Mutating a minibinder against ribosome-binding factor A

The target was ribosome-binding factor A from unclassified Candidatus Dependentiae.

Target sequence: MRSTVQDIKRRQKESLLYREISKLFLEVALDNPGFQSLFINKVVLSPDKGLCTVYFYSPKGIDFFKTQLEALKLFKPSLRKALSQTINSRRVPQIVFAFDSQLEKQEHIEQLLDQIKQEND

Starting binder sequence: MRLSLREKIQIFIKILEKNGPSFNDEEGEEFIAQFFKTLRDFREQGERFSEEDIEDALEAKRLFIRFFRRNA

This is the structural model for those sequences.
């Protein structure tokens, strides 16, 4: 049980990174129409916390995501700078952008949540 | 009557809940364009997004994706 303390801390940092990256990306998307069809599904931090993978989805599909990769690379330096000012960490992890091909699992969870809202209404 | 940003975002959420399943591609694109215009206009007034504004905006985006989650 106590051996999971490092996992708990990693999950907490993932949640912080997800929230901060999502905020920054939302603001950048205001001025970048191509980003407006990109959605951050999750953030995964490597066990050593040196690599942060940001998983995107788009209703326009993975080929559209690939067309946005060059623009996303231009966002990365600004993202890392903003994160260094916001998170209380000795190092900002390296950022990698990827497409979340496992979205179907997330769809099941969202459908269950929608059913719960209708039942509680 | 003047609506807060949170109230405007909740209107977008209600529109998605009611009409989202019936949106065609053009209606979905117009919806997301109007959603981002609303956020952009708020920022241009010199306002900063609160934590609650950001959380509500992200929830609206997640709900939107449920109706447009894949290409045909």
């Amino acid at each position: 049980m106590r051996s999971t303390v490092q996992d708990i801390k990693r999950r907490q940092k993932e949640s912080l990174l997800y929230r901060e990256i999502s905020k920054l990306f939302l603001e950048v998307a205001l001025d970048n129409p191509g980003f407006q069809s990109l959605f951050i599904n999750k953030v995964v931090l490597s066990p050593d916390k040196g690599l942060c993978t940001v998983y995107f989805y788009s209703p326009k599909g993975i080929d559209f995501f690939k067309t946005q990769l060059e623009a996303l690379k231009l966002f990365k330096p600004s993202l890392r700078k903003a994160l260094s000012q916001t998170i209380n960490s000795r190092r900002v992890p390296q950022i990698v952008f990827a497409f979340d091909s496992q979205l179907e699992k997330q769809e099941h969870i969202e459908q269950l949540l929608d059913q719960i809202k209708q039942e509680n209404d | 009557m003047r609506l807060s940003l949170r109230e405007k975002i909740q209107i977008f959420i209600k529109i998605l809940e009611k009409n989202g399943p019936s949106f065609n591609d053009e209606e979905g694109e117009e919806f997301i364009a109007q959603f981002f215009k609303t956020l952009r206009d708020f920022r241009e007034q010199g306002e900063r997004f609160s934590e609650e504004d950001i959380e509500d905006a992200l929830e609206a985006k997640r709900l939107f994706i449920r109706f447009f989650r894949r290409n045909a």

All structures and effects on binding described here were predicted by computation, not measured.

The first mutant of the binder, Lys61Gln/Arg69Val, was predicted to bind better than the starting design. In helix 3, Arg69 had lain against target Tyr57 and Leu103 and formed a salt bridge with Glu107. The compact Val69 still touched Tyr57 and Glu107, and the binder backbone at positions 69 and 70 gained hydrogen bonds to target Gln111. Gln61 stayed against target Phe39 but lost the lysine's hydrogen bond to the target backbone at Leu38. The helix end may have fitted better, though neither mutation could be credited alone. This mutant became the baseline.

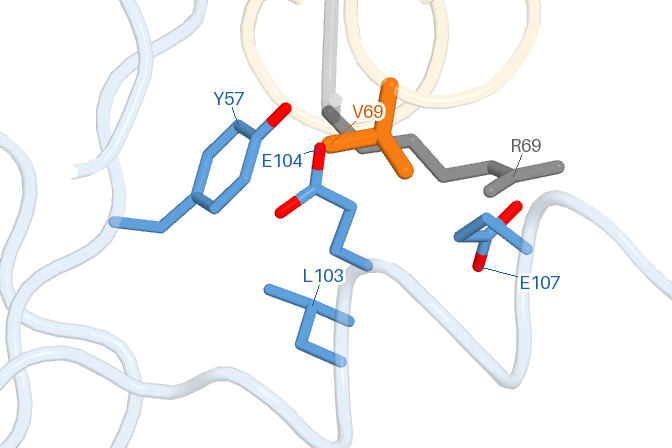
Arg69Val near target Tyr57, Leu103, Glu104 and Glu107, with the old side chain gray, the new one orange and target residues blue. These views use one predicted model apiece and draw its polar contacts as dashes; the text goes by what most predictions agree on, which may be fewer bonds.

With Leu58Lys/Phe64Tyr, computed binding went down sharply. In helix 3, Leu58 had rested on target Ser22 and Phe64 on target Phe39. Adding a charge and a hydroxyl to these nonpolar side chains may have made burial costly, but the mutant could not be placed reliably on the target. The baseline was kept.

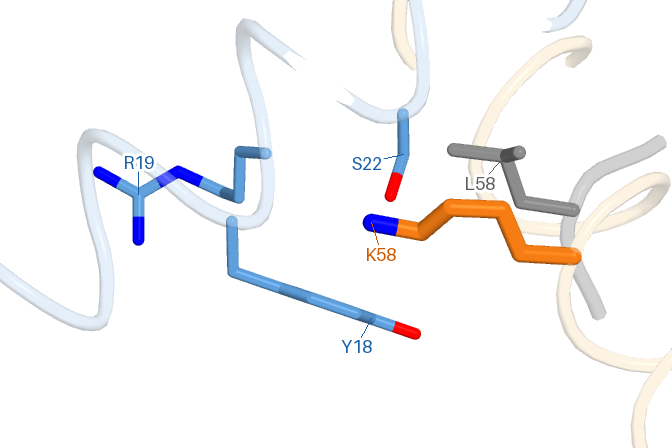
Leu58Lys with target Tyr18, Arg19 and Ser22.

Arg62Asp, also in helix 3, decreased predicted affinity. The arginine had only grazed target Tyr18, whereas the aspartate formed a hydrogen bond with it. However, binder Gln61, Val69 and Arg70 lost their respective contacts with target Phe39, Glu107 and Gln111, which apparently outweighed the new bond.

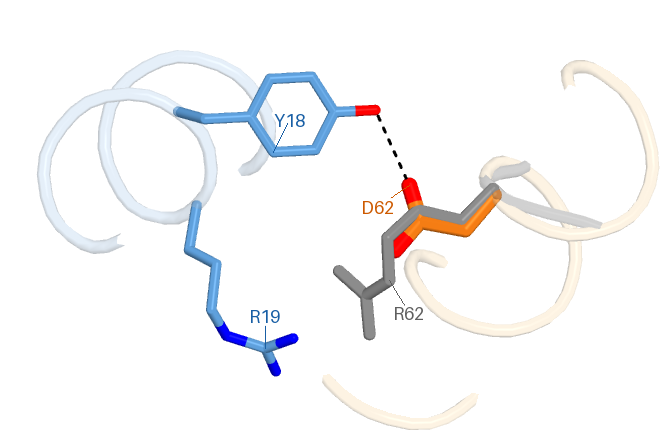
Arg62Asp with target Tyr18 and Arg19.

Phe36Leu was predicted to be highly damaging. From helix 2, the phenylalanine ring had covered a largely nonpolar patch formed by target Leu26, Ala29, Leu30 and Gln36. With leucine, no dependable binding arrangement emerged, suggesting that a smaller hydrophobic side chain could not replace the broad ring.

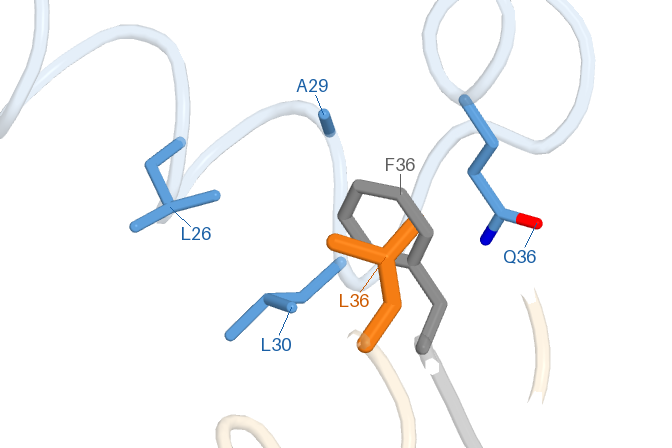
Phe36Leu with target Leu26, Ala29, Leu30 and Gln36.

The Arg43His/Phe49Tyr mutant was expected to be a weaker binder than the baseline. In helix 2, His43 kept the arginine's contact with target Leu30 but not its salt bridge to Asp31. In the following loop, Tyr49 only brushed target Glu27 and Leu30, where phenylalanine had packed. Binder Phe36 and Leu39 also lost contact with Leu30, so the hydrophobic cluster around it appeared to loosen.

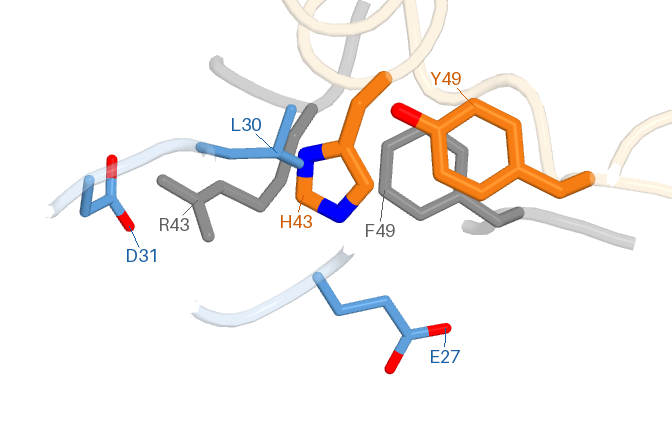
Arg43His/Phe49Tyr with target Glu27, Leu30 and Asp31.

Computed binding went down with Phe36Met/Arg70Gln. Methionine reached the same target residues as the ring, though a flexible chain may fit them less snugly. In helix 3, Gln70 lost both the backbone hydrogen bond to target Gln111 and the arginine's salt bridge to target Asp114. Binder Val69 parted from target Glu107, while binder Arg43 gained a hydrogen bond to the target backbone at Glu27. Either mutation could have caused the decline.

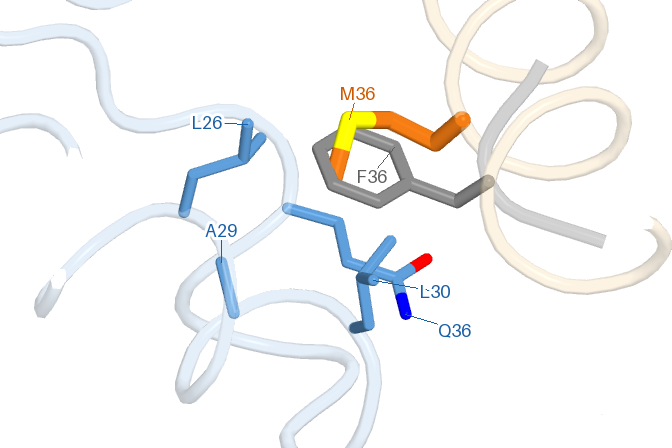
Phe36Met with target Leu26, Ala29, Leu30 and Gln36.

Asn19Tyr, in helix 1, was predicted to bind worse. Neither side chain made a lasting contact with the target, yet the binder shifted and its Arg70 lost the backbone hydrogen bond to target Gln111. Local contacts did not explain the effect.

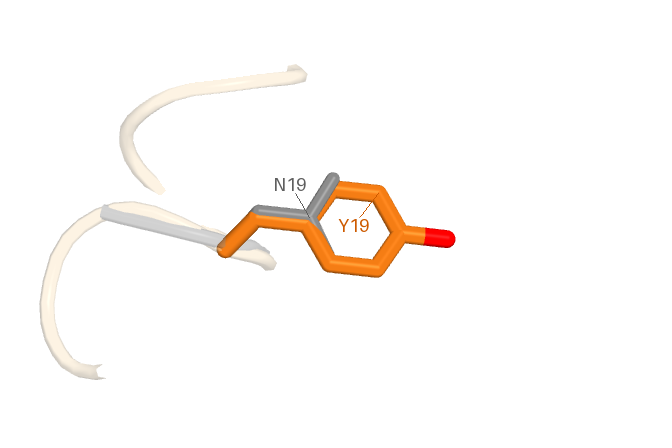
Asn19Tyr, with no target residue near enough to be drawn.

Predicted affinity decreased for Phe36Tyr/Arg43Gln. These mutations added a hydroxyl to the ring facing target Leu26 and Leu30 and removed the charge that had paired with target Asp31. Both were plausible costs, but the modelled complex was too uncertain to reveal the new contacts.

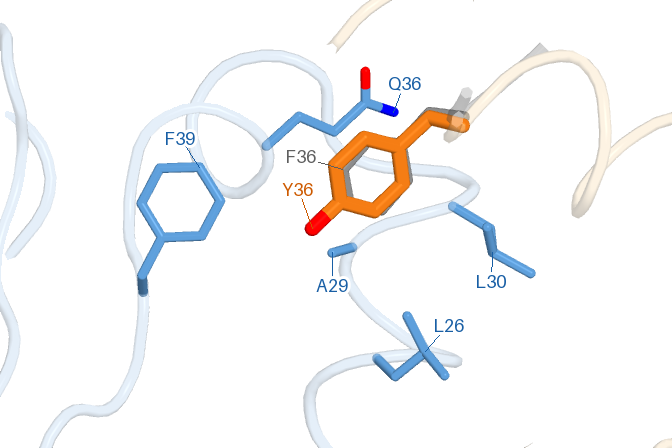
Phe36Tyr with target Leu26, Ala29, Leu30, Gln36 and Phe39.

Glu55Tyr/Val69Met was predicted to be damaging. Glu55, in helix 3, had formed a salt bridge with target Arg19, which the neutral tyrosine scarcely touched. Met69 still lay against target Tyr57 and Glu107 but lacked the backbone hydrogen bond to Gln111. Each site thus lost a polar interaction, and either loss may have mattered.

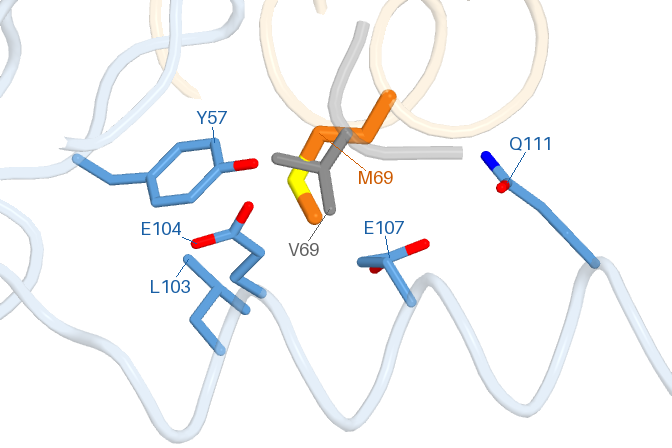
Val69Met with target Tyr57, Leu103, Glu104, Glu107 and Gln111.

Glu55Asp increased predicted affinity greatly. Aspartate formed a salt bridge with target Arg19 just as glutamate had, so the contacts alone did not account for the gain. Being one methylene shorter, it may have held the charge at a better distance or given up less freedom on binding. Asp55 joined Gln61 and Val69 in the baseline.

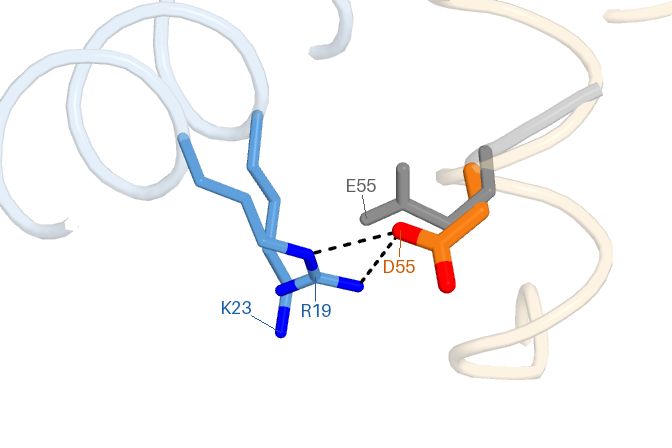
Glu55Asp with target Arg19 and Lys23.

Asp55Val/Arg62Met was expected to be a much weaker binder than this new baseline. Valine could not pair with target Arg19 and hardly reached it, while Met62 made only glancing contact with target Tyr18 and Ile40. Binder Gln61 and Val69 also came away from target Phe39 and Glu107, respectively. The missing salt bridge was a likely contributor, although it was not tested separately.

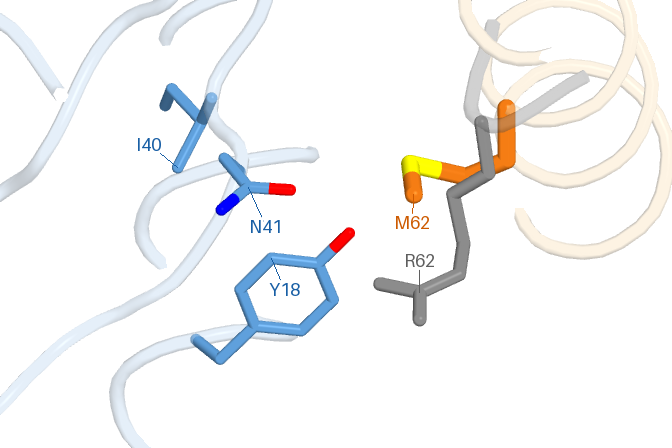
Arg62Met with target Tyr18, Ile40 and Asn41.

For Arg62Lys/Ile65Gln, computed binding went down. Lysine, like arginine, merely skimmed target Tyr18. The larger change was further along helix 3, where Ile65 had packed against target Phe39 and Asn41. Gln65 formed a hydrogen bond with Asn41 and touched target Leu103, but left Phe39. Binder Ile32 also lost Phe39, and binder Val69 lost target Leu103 and Glu107. The new bond seemed a poor exchange for this packing.

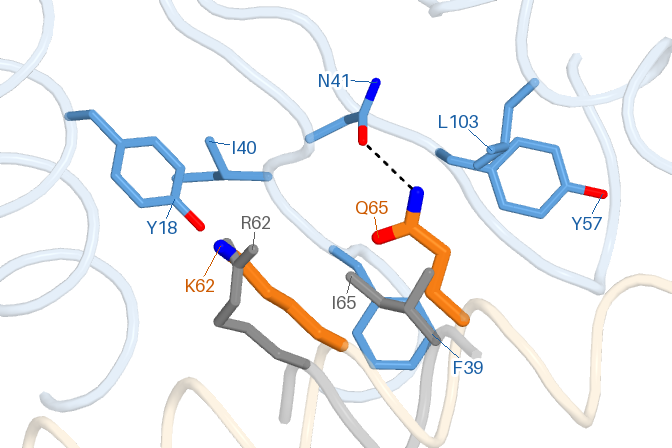
Arg62Lys/Ile65Gln with target Tyr18, Phe39, Asn41 and Leu103.

The Phe36Ser mutant was predicted to bind far worse. The small, polar serine retained contact with target Gln36 but none with Leu26, Ala29 or Leu30. The binder moved, and its Val69 lost target Glu107. As a single mutation, this supported the view that the ring anchored helix 2 on the nonpolar patch.

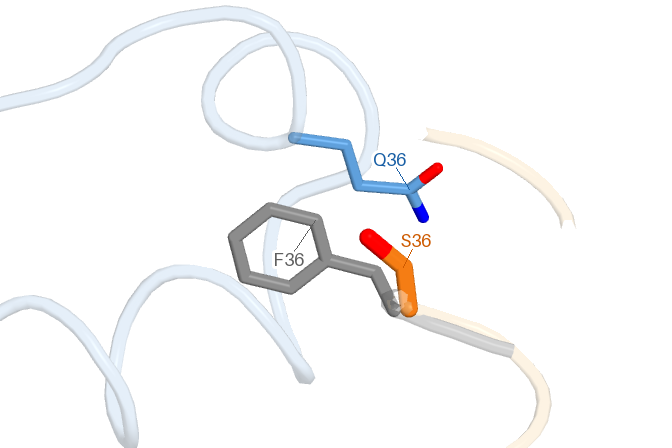
Phe36Ser with target Gln36.

Predicted affinity fell steeply with Arg62Asn/Ala72Val. Asn62 gained a hydrogen bond to target Tyr18, and the binder's terminal residue traded a faint contact with target Tyr57 for one with Glu104. The binder settled differently, forming a salt bridge from its Asp25 to target Lys105, while its Phe68 and Val69 lost target Pro59 and Glu107, respectively. As with Asp62, a bond to Tyr18 came with poorer packing along helix 3.

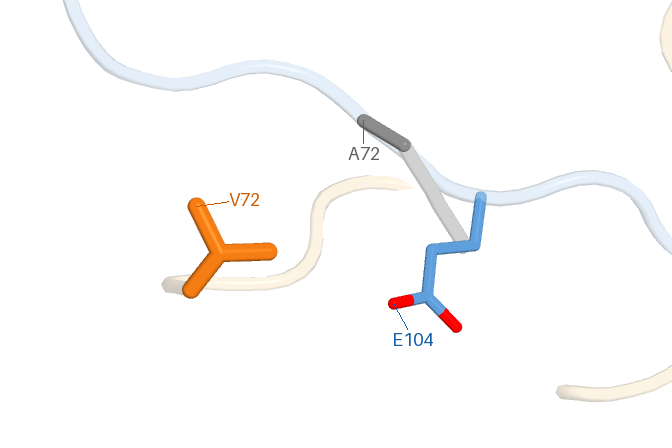
Ala72Val with target Glu104.

Arg43Leu lowered computed binding. Leucine preserved the contact with target Leu30 but could not form the salt bridge to Asp31, and binder Phe49 lost its contact with target Glu27. Arginine probably suited this site because it offered both an aliphatic stem for packing and a positive tip for the carboxylate.

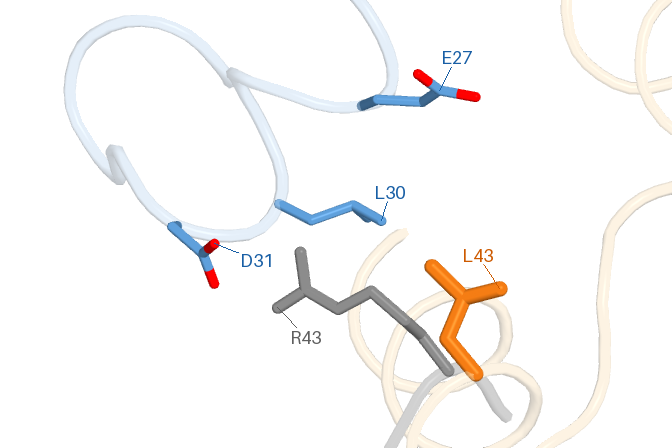
Arg43Leu with target Glu27, Leu30 and Asp31.

Phe36Arg/Phe49His was expected to give a weaker binder. Arg36 touched target Leu30 and Gln36 and donated hydrogen bonds to the target backbone at Gln36 and Leu38, but gave up Leu26 and Ala29. His49 made only slight contact with target Glu27 and Leu30. Binder Ile32, Leu39 and Arg43 gained contacts, while Ile65 lost target Asn41. The additions apparently did not make up for the two phenyl rings.

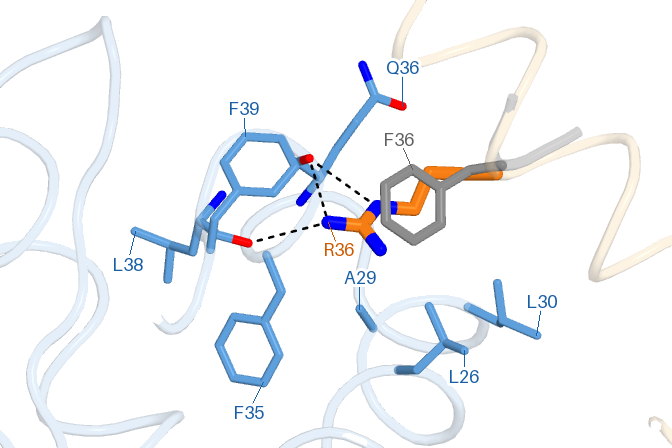
Phe36Arg with target Leu26, Ala29, Leu30, Gln36 and Leu38.

Phe31Leu/Ile32Asn, in helix 2, was predicted to be advantageous. Position 31 had no consistent target contact before or after. Ile32 had leaned on target Phe39, whereas Asn32 formed a hydrogen bond to the target backbone at Gln36. Binder Leu39 gained contact with target Leu26, and binder Gln61 lost Phe39. The short amide may have suited the edge of the nonpolar patch, although an indirect effect of Leu31 remained possible. Both mutations entered the baseline.

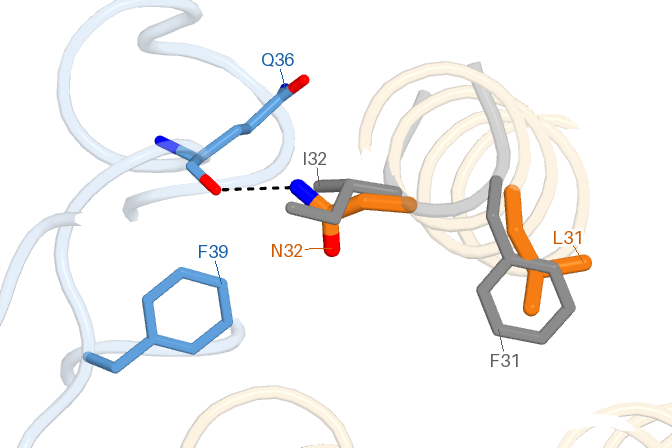
Phe31Leu/Ile32Asn with target Gln36 and Phe39.

With Phe36Ser/Ala72Arg, computed binding dropped far below that baseline. Ala72 had touched target Glu104, and arginine added a salt bridge there, along with packing against target Pro59 and a hydrogen bond to its backbone. The binder shifted, bringing its Asn32 and Gln61 against target Phe39. Ser36, however, again reached only target Gln36, and its earlier effect alone suggested that losing the ring dominated.

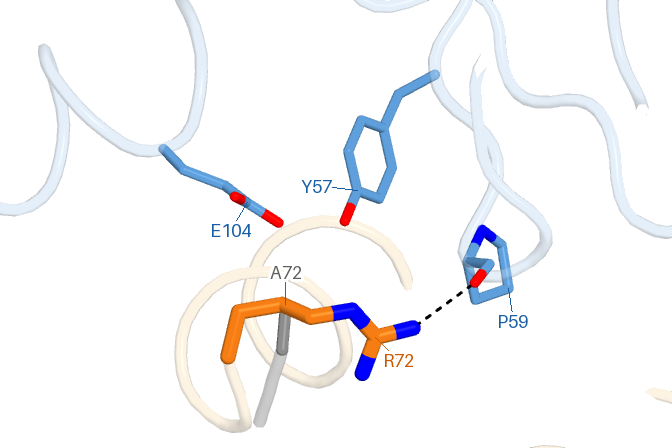
Ala72Arg with target Tyr57, Pro59 and Glu104.

The best design therefore carried Phe31Leu/Ile32Asn/Glu55Asp/Lys61Gln/Arg69Val. It was predicted to bind far better than the starting design, and its interface was modelled with confidence.

Final binder sequence: MRLSLREKIQIFIKILEKNGPSFNDEEGEELNAQFFKTLRDFREQGERFSEEDIDDALEAQRLFIRFFVRNA

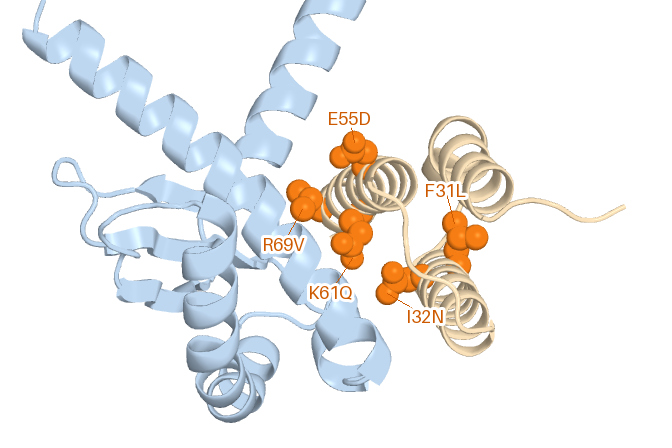
The final complex, with the target pale blue, the binder pale orange and side chains that differ from the start as orange spheres.

Against this target, the predictions favored nonpolar cover for two surfaces. Binder Phe36, Leu39 and Phe49 covered the patch around target Leu26 and Leu30, and every mutant that replaced Phe36 fared worse. Binder Phe64, Ile65 and Phe68 gathered around target Phe39, with the compact Val69 extending the packing to target Tyr57 and Leu103. Around these surfaces, the predictions favored matched polar groups: a short acid at binder position 55 for target Arg19, arginine at 43 for target Asp31 and, less certainly, asparagine at 32 for the target backbone. They argued against removing those charges, replacing binder Arg62, or gaining a hydrogen bond or salt bridge at the expense of the main hydrophobic contacts.